# Side-chain swaps in an antibody Fv against Hfq

The target is Hfq from Thermoanaerobaculum, a bacterial RNA chaperone. Its site combines a strand surface bearing aromatic and charged side chains with nearby loops and a C-terminal tail rich in glycine and glutamate.

Target sequence: MENNQQKPSMDVQDSFLATLRREGKPVFVYLLTGKRLTGFIKRFDRYCLVVESHGQEHLVFKHAVASLCLARGEGEGGS

Starting Fv: VH: EVQLVESGGGLVQPGGSLRLSCAASGFTSTYLPMHWVRQAPGKGLEWVASIKLVNRKTSYADSVKGRFTISADTSKNTAYLQMNSLRAEDTAVYYCARNDLYESDTGVVFHLAYWGQGTLVTVSS VL: DIQMTQSPSSLSASVGDRVTITCRASQSISSNYLAWYQQKPGKAPKLLIYSASNLQSGVPSRFSGSRSGTDFTLTISSLQPEDFATYYCQQSANGPRRTFGQGTKVELK

The two are predicted to dock like this:
Amino acid sequence: MENNQQKPSMDVQDSFLATLRREGKPVFVYLLTGKRLTGFIKRFDRYCLVVESHGQEHLVFKHAVASLCLARGEGEGGS
Amino acid sequence: EVQLVESGGGLVQPGGSLRLSCAASGFTSTYLPMHWVRQAPGKGLEWVASIKLVNRKTSYADSVKGRFTISADTSKNTAYLQMNSLRAEDTAVYYCARNDLYESDTGVVFHLAYWGQGTLVTVSS
Amino acid sequence: DIQMTQSPSSLSASVGDRVTITCRASQSISSNYLAWYQQKPGKAPKLLIYSASNLQSGVPSRFSGSRSGTDFTLTISSLQPEDFATYYCQQSANGPRRTFGQGTKVELK
């Protein structure tokens, strides 16, 4: 019987986050508190995101996140 | 927190060349673009060039296109401005500037939030 | 290109005065692309107002920005001694290109 654990399929979360990190696109991170963090995904693991916002890195625990989406960029100088 | 430091300014004759550097610290990312903005003595601000560090896309003011080249070394968080065929009208303080992102109703916009203290380039005839 | 025309080029005012500076765009632009900068002699510019009307962090509430059509206005409600400086508007509607107004020097009367 083959080992089914060699390489599980990439989940949607990992694929989504990895693409945003690689491309350097700004994101909105909506927190369960109702606040929104705006910035760039720097690193992530199973439990956490590191988001750069205004020159500071924020450790964000995934269980406190409601959703995350691409923030549409305006102006070519910043995008 | 964020700090930009320009260097490489000086006195040069018309037709000469200089290379400016802008070292950035406090950024942990290569995503924010870097810009050069200049100010001739007693005059206003003039945008010169930009580089988007993610893809190294460059843009130039018409007054410098073909003579100036912006580049970056992302491993050193440093941008450069190679200035060739210098003219008297290129005499200015050259500022390095960098965007931050800001929220809008529909997404984000970028504005020049971070500035160095400038480096003087004098092109004397 | 989009031209930004500031008026006045200079003004003299006293501490406590209300100061108004206008910047007119040569064509309509979104407020999202308009910023105001303050510059003191020998110093780098400092961002004051982003997206036409929003205060940058640390900027006193006596500064405000507004828009009417192609006219953008910076207002200082009660001028303070530290506000004597040159003020620039700047647009970024052309992607990476930035266009600055020619500046308005605010001087002590």

The structures are computed, and every effect on binding is a prediction rather than a measurement. Binder residues are marked VH or VL and numbered sequentially along each chain; unmarked residues belong to Hfq. Each step starts from, and is compared with, the best design so far.

## Step 1: VH D100L

The sequence containing VH D100L is predicted to bind more tightly. The aspartate, in CDR-H3, hydrogen-bonds to target H54, whereas leucine finds no lasting partner. Elsewhere, VH K52 gains hydrogen bonds to the E23 and G24 backbone and VH Y31 meets K42, while hydrogen bonds to K42 and E74 disappear. Any benefit therefore seems indirect, perhaps a resettling of the loops. The swap is carried forward.

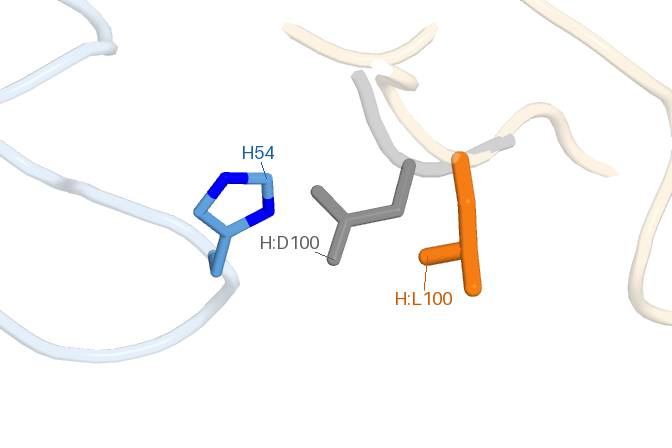
VH D100L beside target H54, with the old side chain in gray, the new one in orange and the target in blue. Only one of the repeated predictions is pictured each time, with dashes for its possible hydrogen bonds; the text follows the consensus of the predictions, so the two can differ.

## Step 2: VH Y31K/N55D and VL G95V

With VH Y31K/N55D and VL G95V, the binder is expected to bind far less avidly. VH Y31, in CDR-H1, lies against target G24, F40 and K42 and hydrogen-bonds to the I41 backbone; the other positions only graze Hfq. The variant cannot be placed reliably. Trading a ring for a positive charge near K42 is a plausible cause, but is not tested alone.

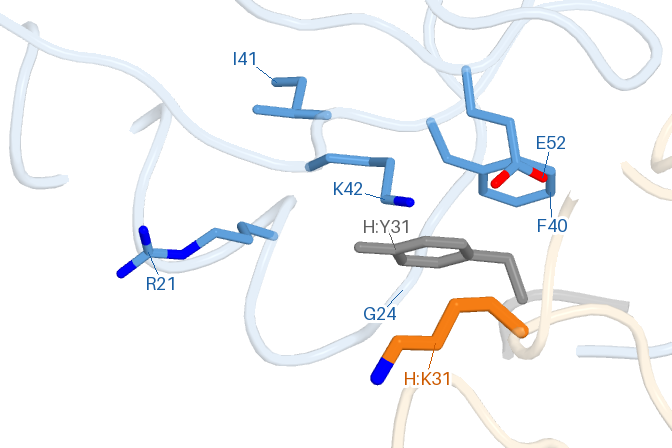
VH Y31K laid onto the earlier pose, near target G24, F40 and K42.

## Step 3: VH T106Q

Predicted binding with VH T106Q holds. Threonine and glutamine alike only brush target F28 and R72, suggesting that this CDR-H3 side chain contributes little. Nearby VH F110 gains contact with P26 while VH K52 leaves G24. The swap is not adopted here.

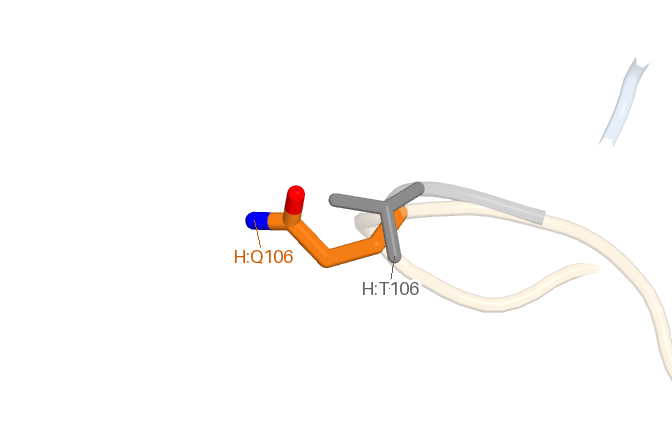
VH T106Q, with no target residue close enough to draw.

## Step 4: VH Y31L

The VH Y31L substitution greatly reduces predicted affinity, leaving no dependable binding orientation. Leucine is hydrophobic but lacks tyrosine's flat ring and hydroxyl. Hydrophobicity alone thus appears insufficient for the patch formed by target G24, F40 and K42.

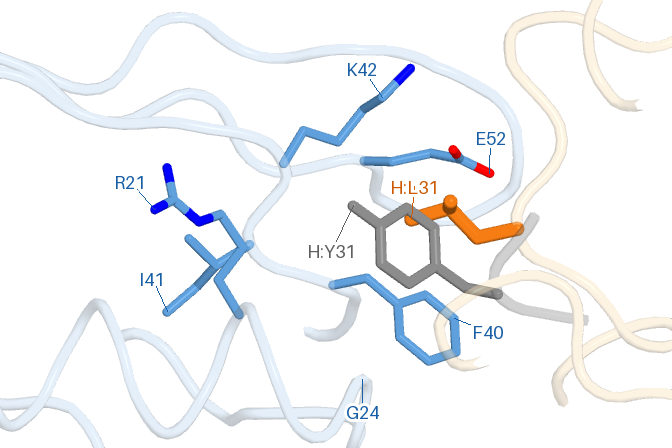
VH Y31L with target G24, F40, I41 and K42.

## Step 5: VH L101F/E103Q and VL Y33I

With VH L101F/E103Q and VL Y33I, the modeled complex seems far more loosely bound. Beforehand, VH L101 rests on target F40, VH E103 forms a salt bridge with R36 and hydrogen bonds with T38 and H54, and VL Y33 holds the tail at E74 and G75. Glutamine removes the charge, phenylalanine adds bulk and isoleucine removes a ring. Any could be responsible, and the new contacts are uncertain.

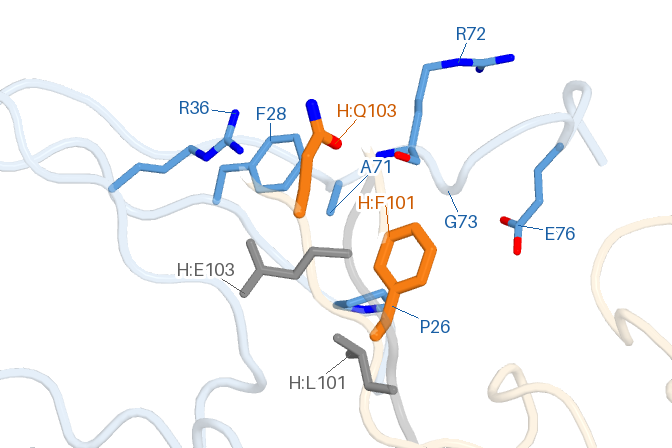
VH L101F/E103Q with target residues including P26, F28 and R36.

## Step 6: VH L101I/G107D and VL G95E

The sequence containing VH L101I/G107D and VL G95E is predicted to bind much more loosely, with no well-defined arrangement. VH G107 originally makes a main-chain hydrogen bond with target R72, which may depend on glycine's flexibility. Isoleucine also changes the shape presented to F40, and VL E95 brings a negative charge near E76. These effects cannot be separated.

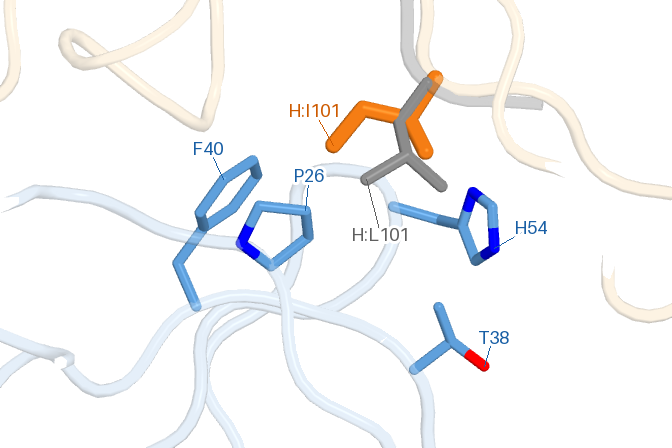
VH L101I laid onto the earlier pose, near target P26, T38, F40 and H54.

## Step 7: VH Y31E/S104W and VL R98S

With VH Y31E/S104W and VL R98S, modeling suggests the binder may well bind far less avidly. It yields no trustworthy placement. Before the swaps, VH S104 only skims target R36 and VL R98 has no stable contact. Losing the VH Y31 ring is therefore the likeliest cause, consistent with step 4, though the other swaps may contribute.

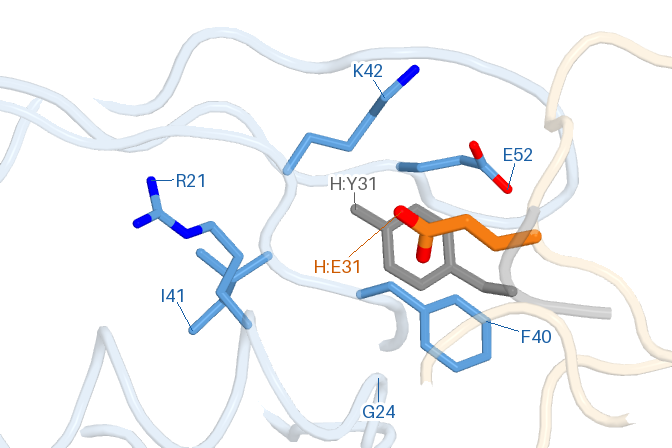
VH Y31E laid onto the earlier pose, near target F40, K42 and E52.

## Step 8: VH G107S and VL N32L/A93D

Predicted binding with VH G107S and VL N32L/A93D worsens sharply, and the geometry of the complex becomes uncertain. VL N32 and VL A93 sit at the fringe, near target E74 and E76 respectively. As in step 6, the variant both replaces the glycine paired with R72 and adds an acid near the acidic tail. Either could hurt, as could the new leucine.

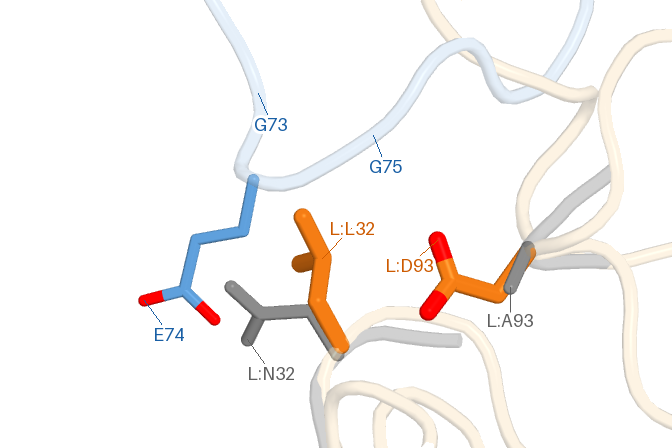
VL N32L/A93D laid onto the earlier pose, near target G73, E74 and G75.

## Step 9: VH S29N

The VH S29N substitution reduces predicted affinity. Asparagine keeps this CDR-H1 position's hydrogen bond to target E52 and adds packing there, while VH T28 gains a bond to the G55 backbone. The contacts do not explain the decline, and serine stays.

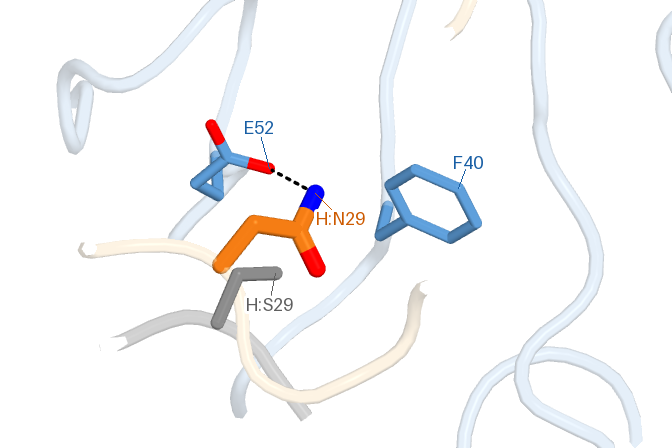
VH S29N beside target F40 and E52.

## Step 10: VH L32P

With VH L32P, the modeled complex seems more loosely bound. Leucine leans on target F40, but proline makes no persistent contact, and VH K52 loses its hold on E23 and G24. Lost hydrophobic packing, perhaps with a distorted CDR-H1 backbone, could account for this.

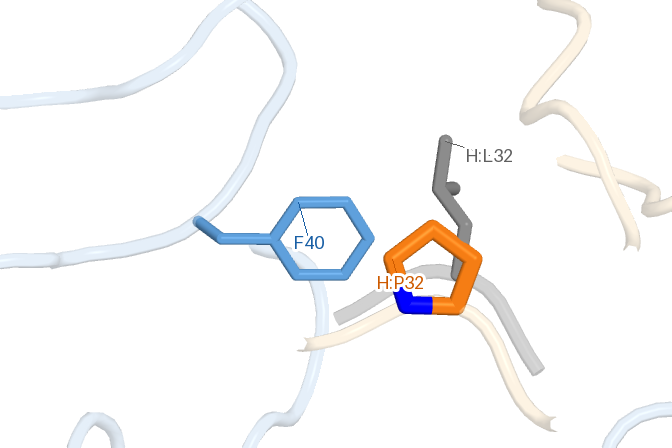
VH L32P beside target F40.

## Step 11: VH Y31F/P33R/T106Q

The sequence containing VH Y31F/P33R/T106Q is predicted to bind more tightly. Phenylalanine gives up the hydrogen bond to target I41 but keeps the ring against G24, F40 and K42 and also reaches E52, so the hydroxyl appears dispensable.

Where proline only grazes G78, VH R33 forms a salt bridge with E76. VH K52 also pairs with E76, VH K57 lies against it, and VH F110 meets P26. VH Q106 remains peripheral. Charge pairing with the tail is an attractive explanation, although the arginine is not tested alone. All three swaps are carried forward.

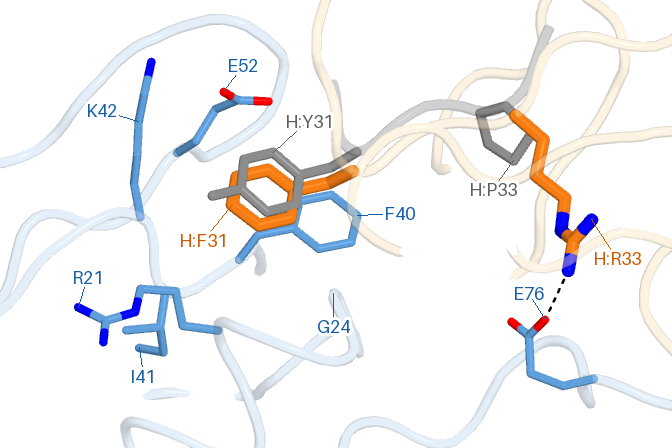
VH Y31F/P33R with target G24, F40, K42, E52 and E76.

## Step 12: VH V108A

With VH V108A, the binder is expected to bind much less avidly, and no convincing pose remains. This CDR-H3 valine nestles among target P26, F28 and A71 while its backbone pairs with R72. Alanine could make the same backbone bond, so the loss points to side-chain packing as an anchor.

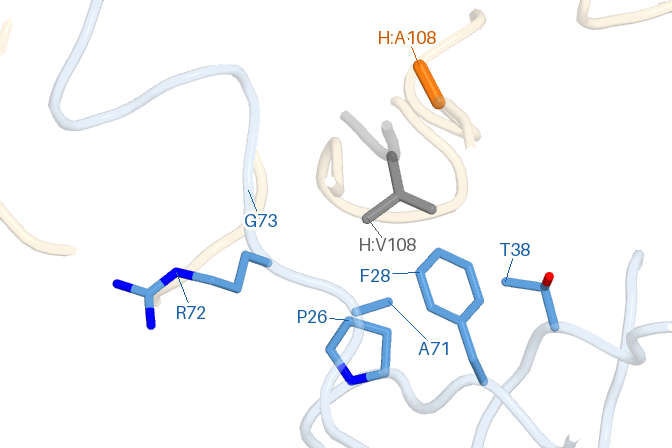
VH V108A with target P26, F28, A71 and R72.

## Step 13: VH V54Q and VL P96Y/R98H

Predicted binding with VH V54Q and VL P96Y/R98H worsens. In CDR-H2, glutamine turns a glancing contact into hydrogen bonds to the target's R21 and R22 backbone. In CDR-L3, tyrosine touches G77 as proline does, but histidine loses the salt bridge that VL R98 by now makes with E74. VH K57 also leaves E76. The losses at the tail may outweigh the new bonds.

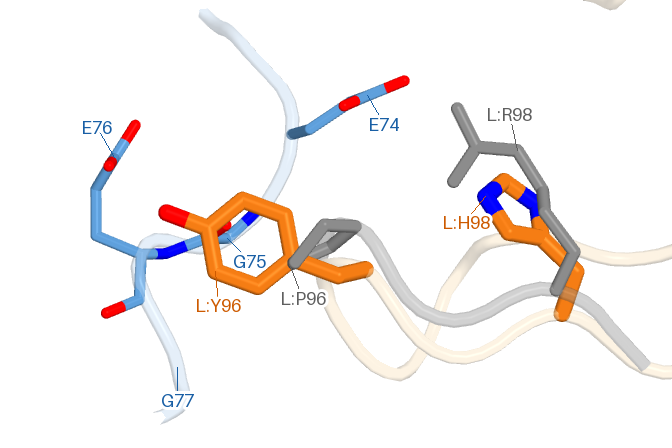
VL P96Y/R98H beside target E74, G75, E76 and G77.

## Step 14: VL R97N

The VL R97N substitution is neutral for predicted affinity. The CDR-L3 arginine scarcely reaches target S79, and asparagine has no regular partner. Tail contacts shift, apparently to no net effect: VL Y33 engages E74 and G75, while VH K52 and VH K57 release E76. The swap is not kept.

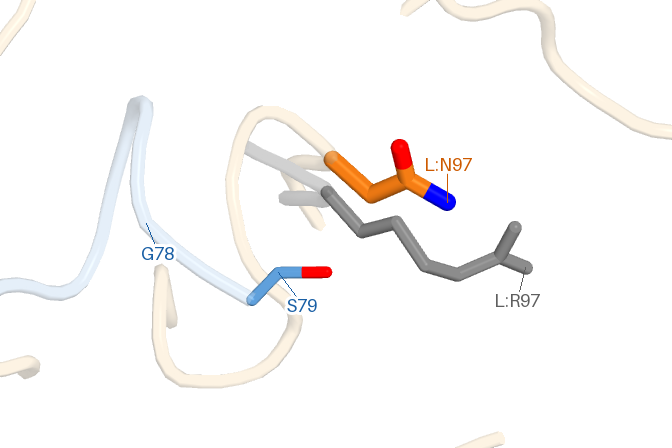
VL R97N beside target G78 and S79.

## Step 15: VH K57R/H111F and VL N32H

With VH K57R/H111F and VL N32H, the modeled complex seems more tightly bound. In CDR-L1, histidine replaces an unengaged asparagine, resting on target G73 and hydrogen-bonding to its backbone. VL Y33 also bonds to that backbone, and VL P96 meets G78.

VH R57 trades packing on E76 for a faint contact with S79, and VH position 111 has no steady contact before or after. The salt bridges from VH K52 to E76 and VL R98 to E74 are lost. Recognition of the tail's backbone may drive the gain, but no swap is isolated. All three are kept.

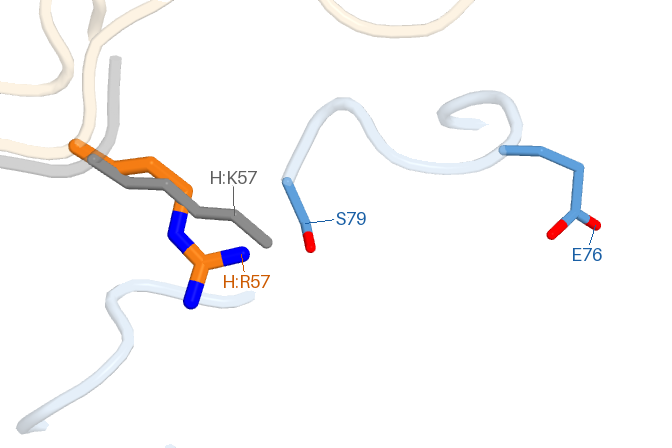
VH K57R beside target E76 and S79.

## The resulting design and what Hfq favors

The best design overall carries VH Y31F/P33R/K57R/D100L/T106Q/H111F and VL N32H. It is predicted to bind far better than the starting Fv, with a confidently modeled interface.

Final Fv: VH: EVQLVESGGGLVQPGGSLRLSCAASGFTSTFLRMHWVRQAPGKGLEWVASIKLVNRRTSYADSVKGRFTISADTSKNTAYLQMNSLRAEDTAVYYCARNLLYESDQGVVFFLAYWGQGTLVTVSS VL: DIQMTQSPSSLSASVGDRVTITCRASQSISSHYLAWYQQKPGKAPKLLIYSASNLQSGVPSRFSGSRSGTDFTLTISSLQPEDFATYYCQQSANGPRRTFGQGTKVELK

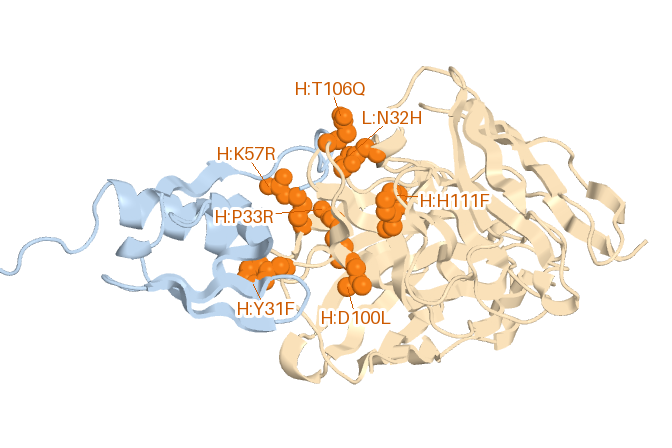
The final complex, with Hfq in pale blue, the Fv in pale orange and side chains that differ from the start as orange spheres.

The predictions favor a hydrophobic center: an aromatic ring at VH 31 and leucine at VH 32 against target F40, and valine at VH 108 against P26, F28 and A71. VH L101 and VH F110 add to this packing. Around it, serine is preferred to asparagine at VH 29 beside E52, VH K52 bonds to the E23 and G24 backbone, and acidic VH E103 pairs with R36.

Along the tail, the predictions lean toward a basic side chain at VH 33 and rings that can hydrogen-bond at VL 32 and VL 33, though this evidence comes from combined swaps. They disfavor removing the VH 31 ring, shrinking VH V108 or placing proline at VH 32. Less certainly, they also argue against replacing VH G107, neutralizing VH E103 or adding acidic residues near the tail.